User: The target is a DUF982 domain-containing protein from the Rhizobium/Agrobacterium group.

Target sequence: MMSDVTEANEALWSAPVRVRVGYGFPETIRGPREALEYLKWRWPVREGTYYIKALKECAACLQRRLPLEKVRETFVLASIEAKMLS

Starting nanobody: DVQLVESGGGLVQPGGSLRLSCAASGRTSGIYIMGWFRQAPGKEREFIGAINWRGGKTYYAVSEKGRFTISRDNSKNTLYLQMNSLRPEDTAVYYCAALLEYFDSSGYVDRLYWGQGTLVTVSS

Structure prediction before any mutation:
């Protein structure tokens, strides 16, 4: 069966999160790995309560320390905080 | 699909309190998260906090912790913002927002709806 390690790296949320940076097209973020990369490299402001929390929780989720759907909610809040929901 | 109407704004003295309301109507069954933002003159819209609509858990920006309280009344589909110890720098237009999540023929959709805003002026 899919191992926890394989599934963690390719694990997906039950529903994706659509985000948009500025004037670009919306992008679909499907799980904590994509979310973490987006937070690290594409986020418009590297500050904020939920930005910091999302960074930590996505990383922890990839190490199987947090449930997928808990982390999804934190990422949604970070996206709201940064005004990135389309 | 969803309409948001803020009320309760006005002129208040420093140190005073004010309670804002945001009534949601329309297709409210899909509301996932509701929240408050504000925009002071010449500044970008700033996140204040939000509430998970089904579970009631609240979330706040660090800067507003302790002075502002978010609550809801599900029977009235109304979001509240209680603001205490108001300061002149709290002067802004306050906006309600609702994030809806649903599935349609194109798949998963999320939409953020905004209210018209209500002005809060803190001045003596």
């Amino acid at each position: 069966m899919m191992s926890d390690v394989t599934e963690a790296n390719e694990a997906l949320w039950s529903a994706p999160v659509r985000v948009r940076v500025g004037y670009g097209f919306p992008e679909t973020i499907r799980g904590p790995r994509e979310a973490l990369e987006y937070l690290k490299w594409r986020w418009p402001v590297r500050e904020g309560t939920y930005y910091i929390k999302a960074l930590k929780e996505c990383a922890a989720c990839l190490q199987r320390r947090l449930p997928l759907e808990k982390v999804r909610e934190t990422f949604v809040l970070a996206s709201i905080e940064a005004k990135m929901l389309s | 699909d969803v309409q948001l109407v803020e009320s309760g704004g006005g002129l208040v003295q420093p140190g005073g309190s004010l309670r804002l309301s945001c009534a949601a109507s329309g297709r409210t069954s899909g509301i996932y998260i509701m929240g408050w933002f504000r925009q002071a003159p010449g500044k970008e819209r700033e996140f204040i906090g939000a509430i998970n609509w089904r579970g009631g858990k609240t979330y706040y920006a660090v800067s507003e912790k302790g002075r502002f309280t978010i609550s809801r009344d599900n029977s009235k589909n109304t979001l509240y913002l209680q603001m205490n110890s108001l300061r002149p720098e709290d002067t802004a237009v306050y906006y309600c927002a609702a994030l809806l999540e649903y599935f349609d023929s194109s798949g998963y959709v999320d939409r953020l709806y905004w209210g018209q805003g209500t002005l809060v002026t803190v001045s003596s």

All structures and outcomes here are computed predictions, not measurements.

Numbering sequentially along each chain, what does Y59I in the nanobody's CDR2 do?

Expert: Y59I is predicted to weaken binding greatly. Y59 lies against target Y50 and L77 and hydrogen-bonds to target E73. Isoleucine has neither ring nor hydroxyl, which may be why the design cannot be placed reliably.

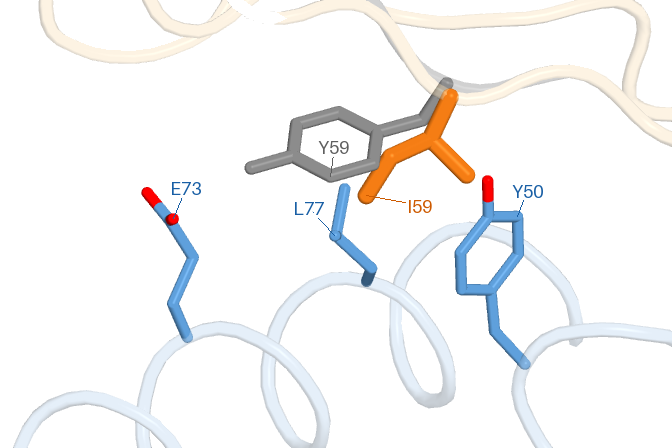
Y59I overlaid on the parent's pose, with the old side chain gray, the new one orange, and target Y50, E73 and L77 blue. The close-ups each come from a single predicted structure, whose polar contacts are dashed; the text goes by what most predictions agree on, which may be fewer bonds.

User: What about I33L in CDR1?

Expert: Predicted binding is reduced. I33 rests against target I80, while the leucine design has no dependable pose. The two side chains are equal in size, so branching probably matters.

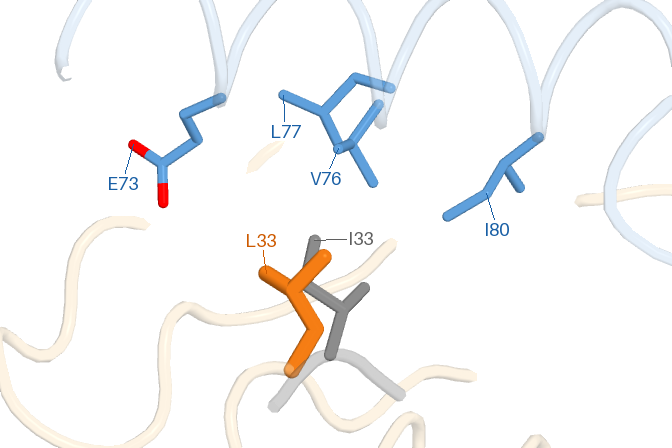
I33L with target E73, V76, L77 and I80.

User: And Y108P in CDR3?

Expert: Computed binding goes down. Y108 covers target A15 and P16 and hydrogen-bonds to target R72. Proline's contacts are uncertain, but it removes the ring and may distort the loop.

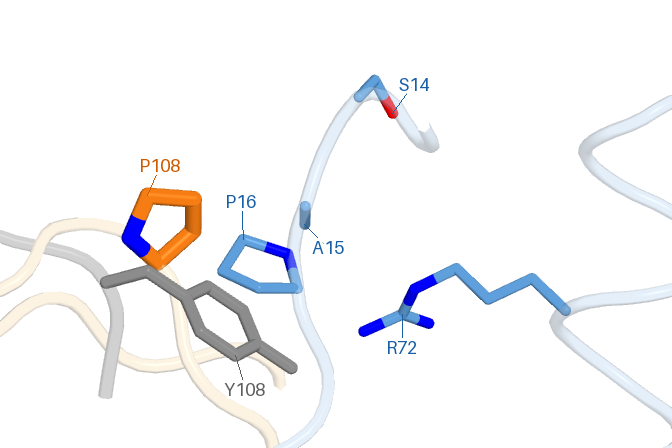
Y108P with target S14, A15, P16 and R72.

User: What happens with I33F+Y59W+Y108D?

Expert: The predicted effect is strongly negative, and no clear pose emerges. The binder residues facing target I80 and Y50 grow bulkier, and a charge replaces the ring on target P16. No single substitution can be blamed.

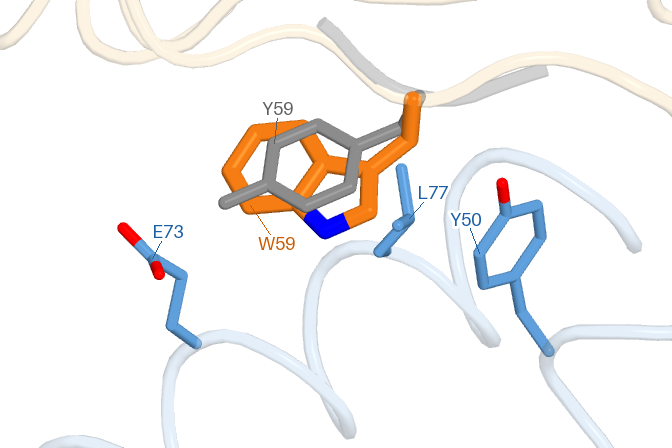
Y59W with target Y50, E73 and L77.

User: How does Y108V fare?

Expert: It is predicted to weaken binding. The placement is unreliable, but valine is probably too short to cover target A15 and P16 as tyrosine does.

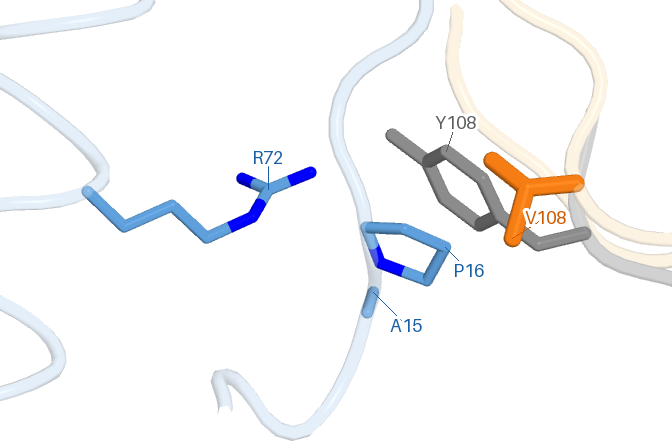
Y108V with target A15, P16 and R72.

User: And Y108F?

Expert: Predicted binding is greatly improved, and this design becomes the parent. F108 stays on target A15 and P16 but gives up the hydrogen bond to target R72. Elsewhere, binder Y32 settles against target E73, and binder D110 gains a salt bridge with target R18. The ring seems to be what this nonpolar patch needs, and dropping the hydroxyl may let the loop seat better.

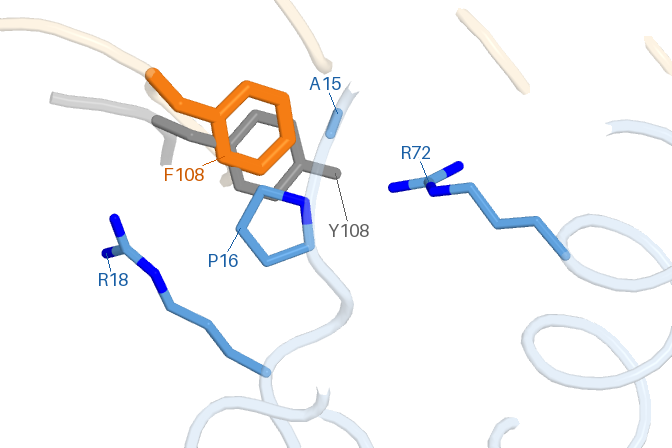
Y108F with target A15, P16, R18 and R72.

User: What does I33V+L99I+E101D do?

Expert: Computed binding falls sharply, leaving no trustworthy pose. In the parent, I33 grazes target V76 and I80, L99 meets target L85, and E101 forms a salt bridge with target R72. Each substitution keeps the chemistry but alters length or branching, suggesting that geometry matters at one or more of these sites.

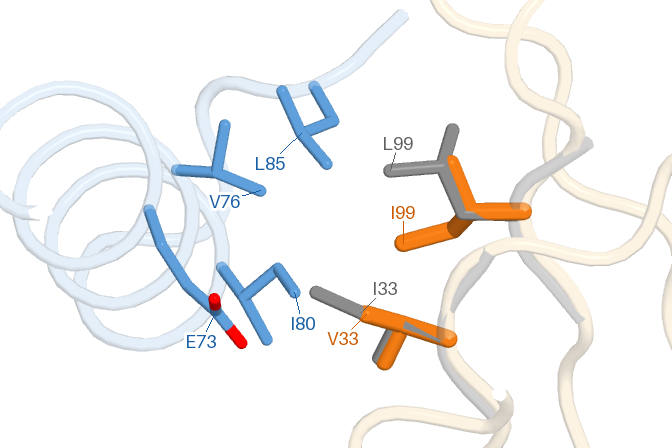
L99I and I33V overlaid on the parent's pose, with target E73, V76, I80 and L85.

User: What about I33R?

Expert: The predicted effect is strongly negative. Arginine's contacts cannot be assigned, but a long, charged side chain probably fits poorly where isoleucine borders the target's nonpolar V76 and I80.

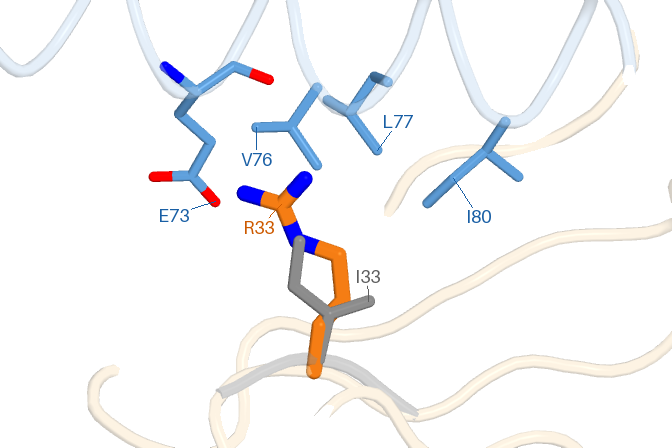
I33R overlaid on the parent's pose, with target E73, V76, L77 and I80.

User: And E101D alone?

Expert: Predicted binding is greatly reduced. Aspartate, one carbon shorter, only brushes target R72, and the salt bridge disappears. Binder Y32 loses its packing on target E73, and binder D110 trades its salt bridge with target R18 for a hydrogen bond to that residue's backbone. A backbone hydrogen bond gained between binder V62 and target T49 does not compensate. Position 101 apparently needs reach as well as charge.

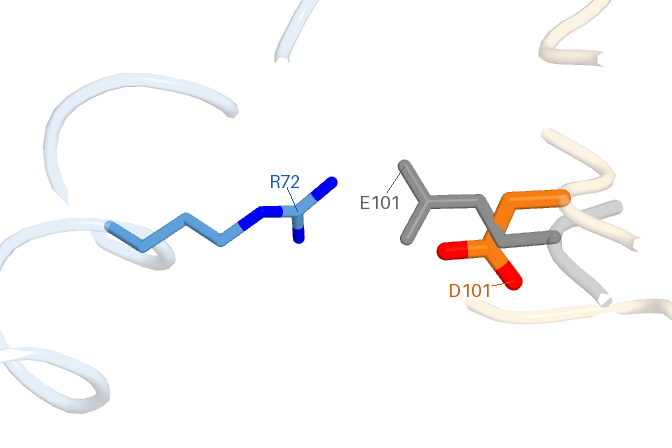
E101D with target R72.

User: How does D110W in CDR3 fare?

Expert: Computed binding goes down. Tryptophan spreads over target V17, R18, V76 and L85 and hydrogen-bonds to the R18 backbone. However, the salt bridge to R18 goes, and binder F103 leaves target A15. The added bulk may shift the loop at a cost that outweighs the new contacts.

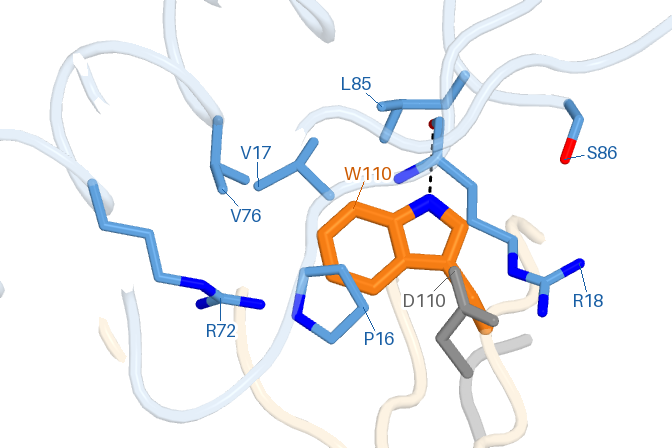
D110W with target V17, R18, V76 and L85.

User: What does A50G in CDR2 do?

Expert: A50G is predicted to strengthen binding, so the parent now carries A50G+Y108F. Alanine only skims target L77, and glycine makes no lasting contact, so the contacts do not explain the gain.

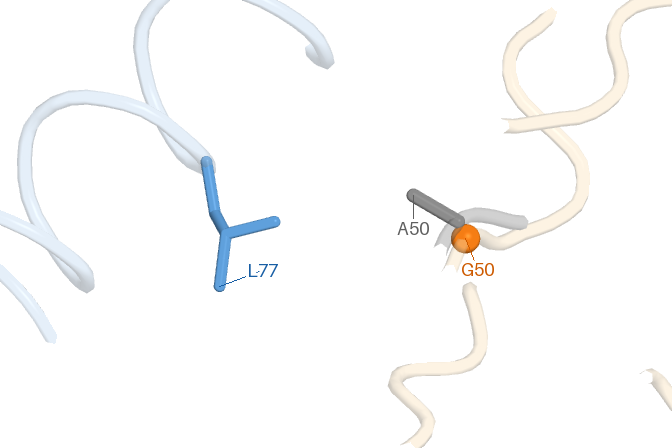
A50G with target L77.

User: What about Y32N+F103V+D110I?

Expert: Predicted binding drops steeply, and the pose is uncertain. In the parent, Y32 hydrogen-bonds to target E73 and lies against it and V76, F103 touches target A15, and D110 pairs with target R18. Two rings and a charge go at once, so their effects cannot be separated.

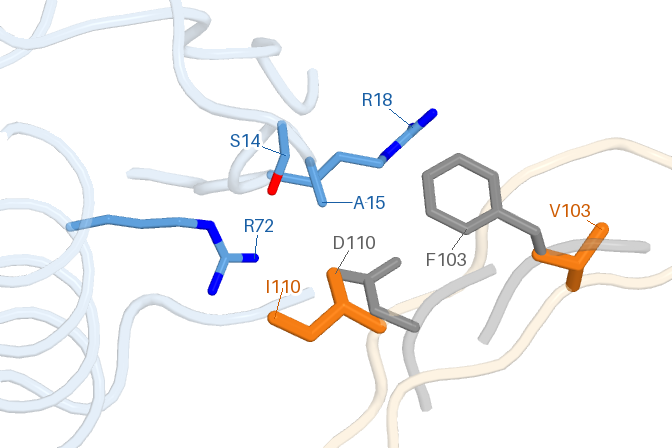
D110I and F103V with target S14, A15, R18 and R72.

User: And I33L on this parent?

Expert: It is predicted to weaken binding greatly. Isoleucine sits against target I80, whereas leucine makes only glancing contact with target E73, V76 and I80. Binder Y32 also loses its hydrogen bond and packing with target E73, and binder F47 comes away from target E81. The altered branching seems to disturb the fit along this helix.

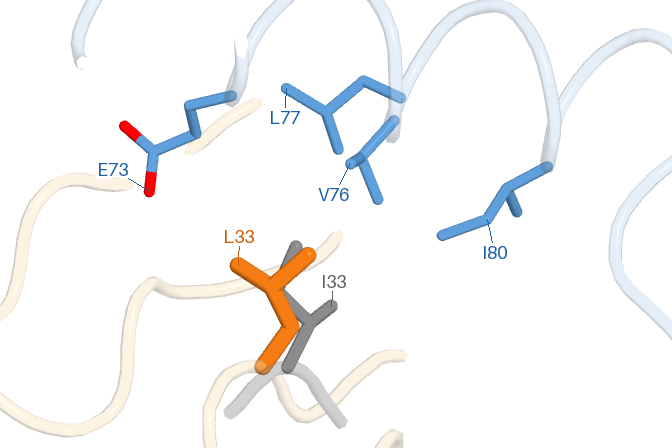
I33L with target E73, V76, L77 and I80.

User: What happens with F103W in CDR3?

Expert: Predicted binding is essentially unchanged, and the parent keeps F103. Either ring rests on target A15, so the larger one appears tolerated without adding anything.

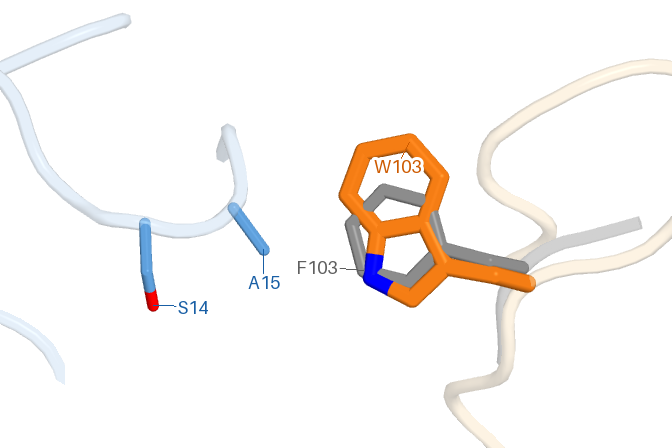
F103W with target S14 and A15.

User: How about L99M in CDR3?

Expert: Computed binding goes down sharply, with no reliable placement. Branched leucine may fit against target L85 in a way that the longer, more flexible methionine cannot.

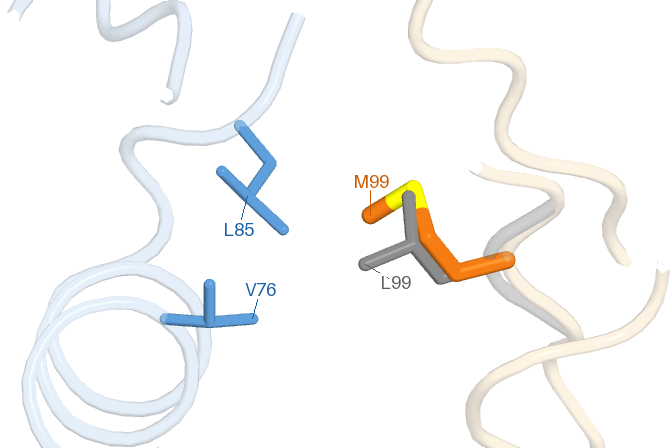
L99M overlaid on the parent's pose, with target V76 and L85.

User: And F108L?

Expert: The predicted effect is strongly negative. Leucine's contacts are unresolved, but as with proline and valine, the result suggests that target A15 and P16 favor a flat aromatic ring over other nonpolar shapes.

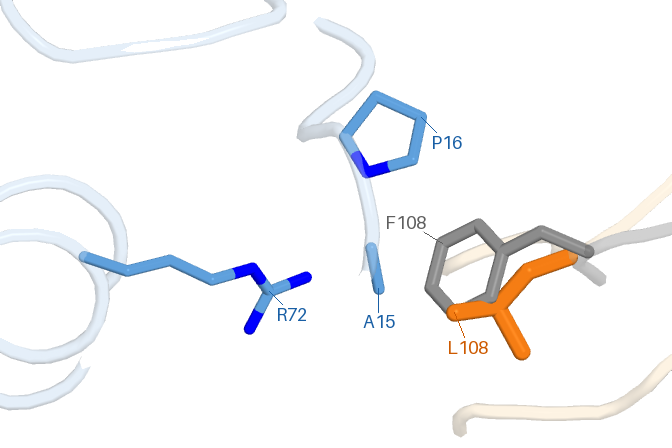
F108L with target A15, P16 and R72.

User: What does G50A+F103W+D110Q do?

Expert: Predicted binding is improved, and this design becomes the parent. The restored A50 lightly touches target L77, W103 stays on target A15, and Q110 hydrogen-bonds to the backbone of target R18 in place of aspartate's salt bridge and packing. Binder V62 exchanges packing on target T49 for a backbone hydrogen bond. D110Q is a plausible contributor, since F103W alone is neutral and glycine is favored at 50 in the earlier comparison, but no design isolates it.

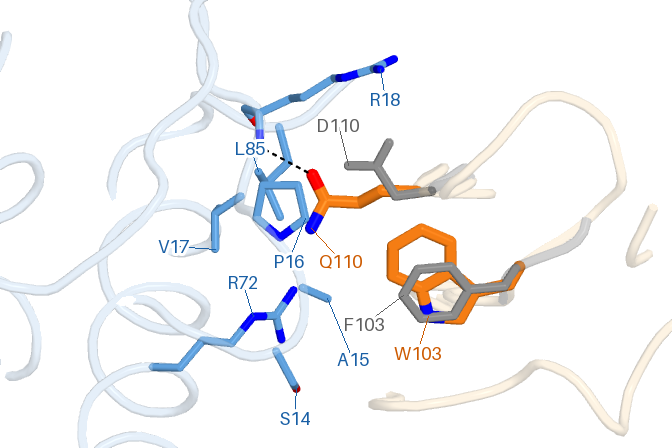
D110Q and F103W with target A15, P16, V17 and R18.

User: Which design is best overall?

Expert: The one carrying F103W+Y108F+D110Q, whose predicted binding is far stronger than the start's and whose interface is modelled with confidence.

Its sequence: DVQLVESGGGLVQPGGSLRLSCAASGRTSGIYIMGWFRQAPGKEREFIGAINWRGGKTYYAVSEKGRFTISRDNSKNTLYLQMNSLRPEDTAVYYCAALLEYWDSSGFVQRLYWGQGTLVTVSS

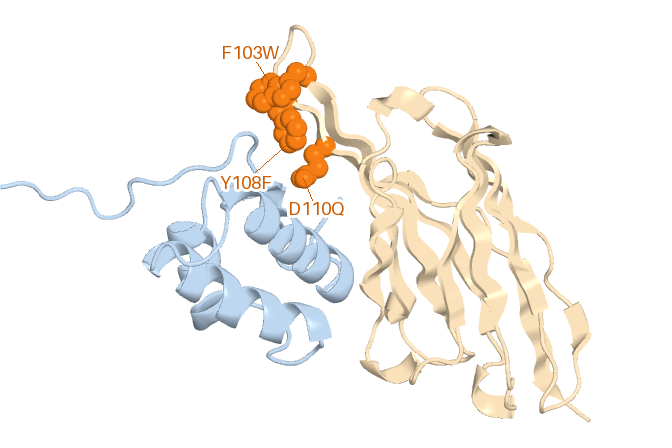
The final complex, with the target pale blue, the binder pale orange, and the side chains of F103W, Y108F and D110Q as orange spheres.

User: What does this target want from a binder?

Expert: Along the target helix from E73 to E81, the predictions favor binder Y32, N52 and Y59 hydrogen-bonding to E73, framework F37 and F47 against I80, and isoleucine at 33. Binder Y60 and V62 add backbone hydrogen bonds to target Y50 and T49, while binder E44 and R45 hold target K83.

In CDR3, they favor leucine at 99 for target L85, glutamate at 101 to reach target R72, and aromatic rings at 103 and 108 for the target's A15 and P16 patch. Phenylalanine at 108 gives the clearest single gain. At 110, a modest polar side chain, aspartate or glutamine, suits target R18.

They disfavor nonaromatic residues at 108, isoleucine at 59, arginine at 33 and tryptophan at 110. Even I33L, L99M and E101D reduce predicted binding, so side-chain length and shape appear to matter as much as chemical class.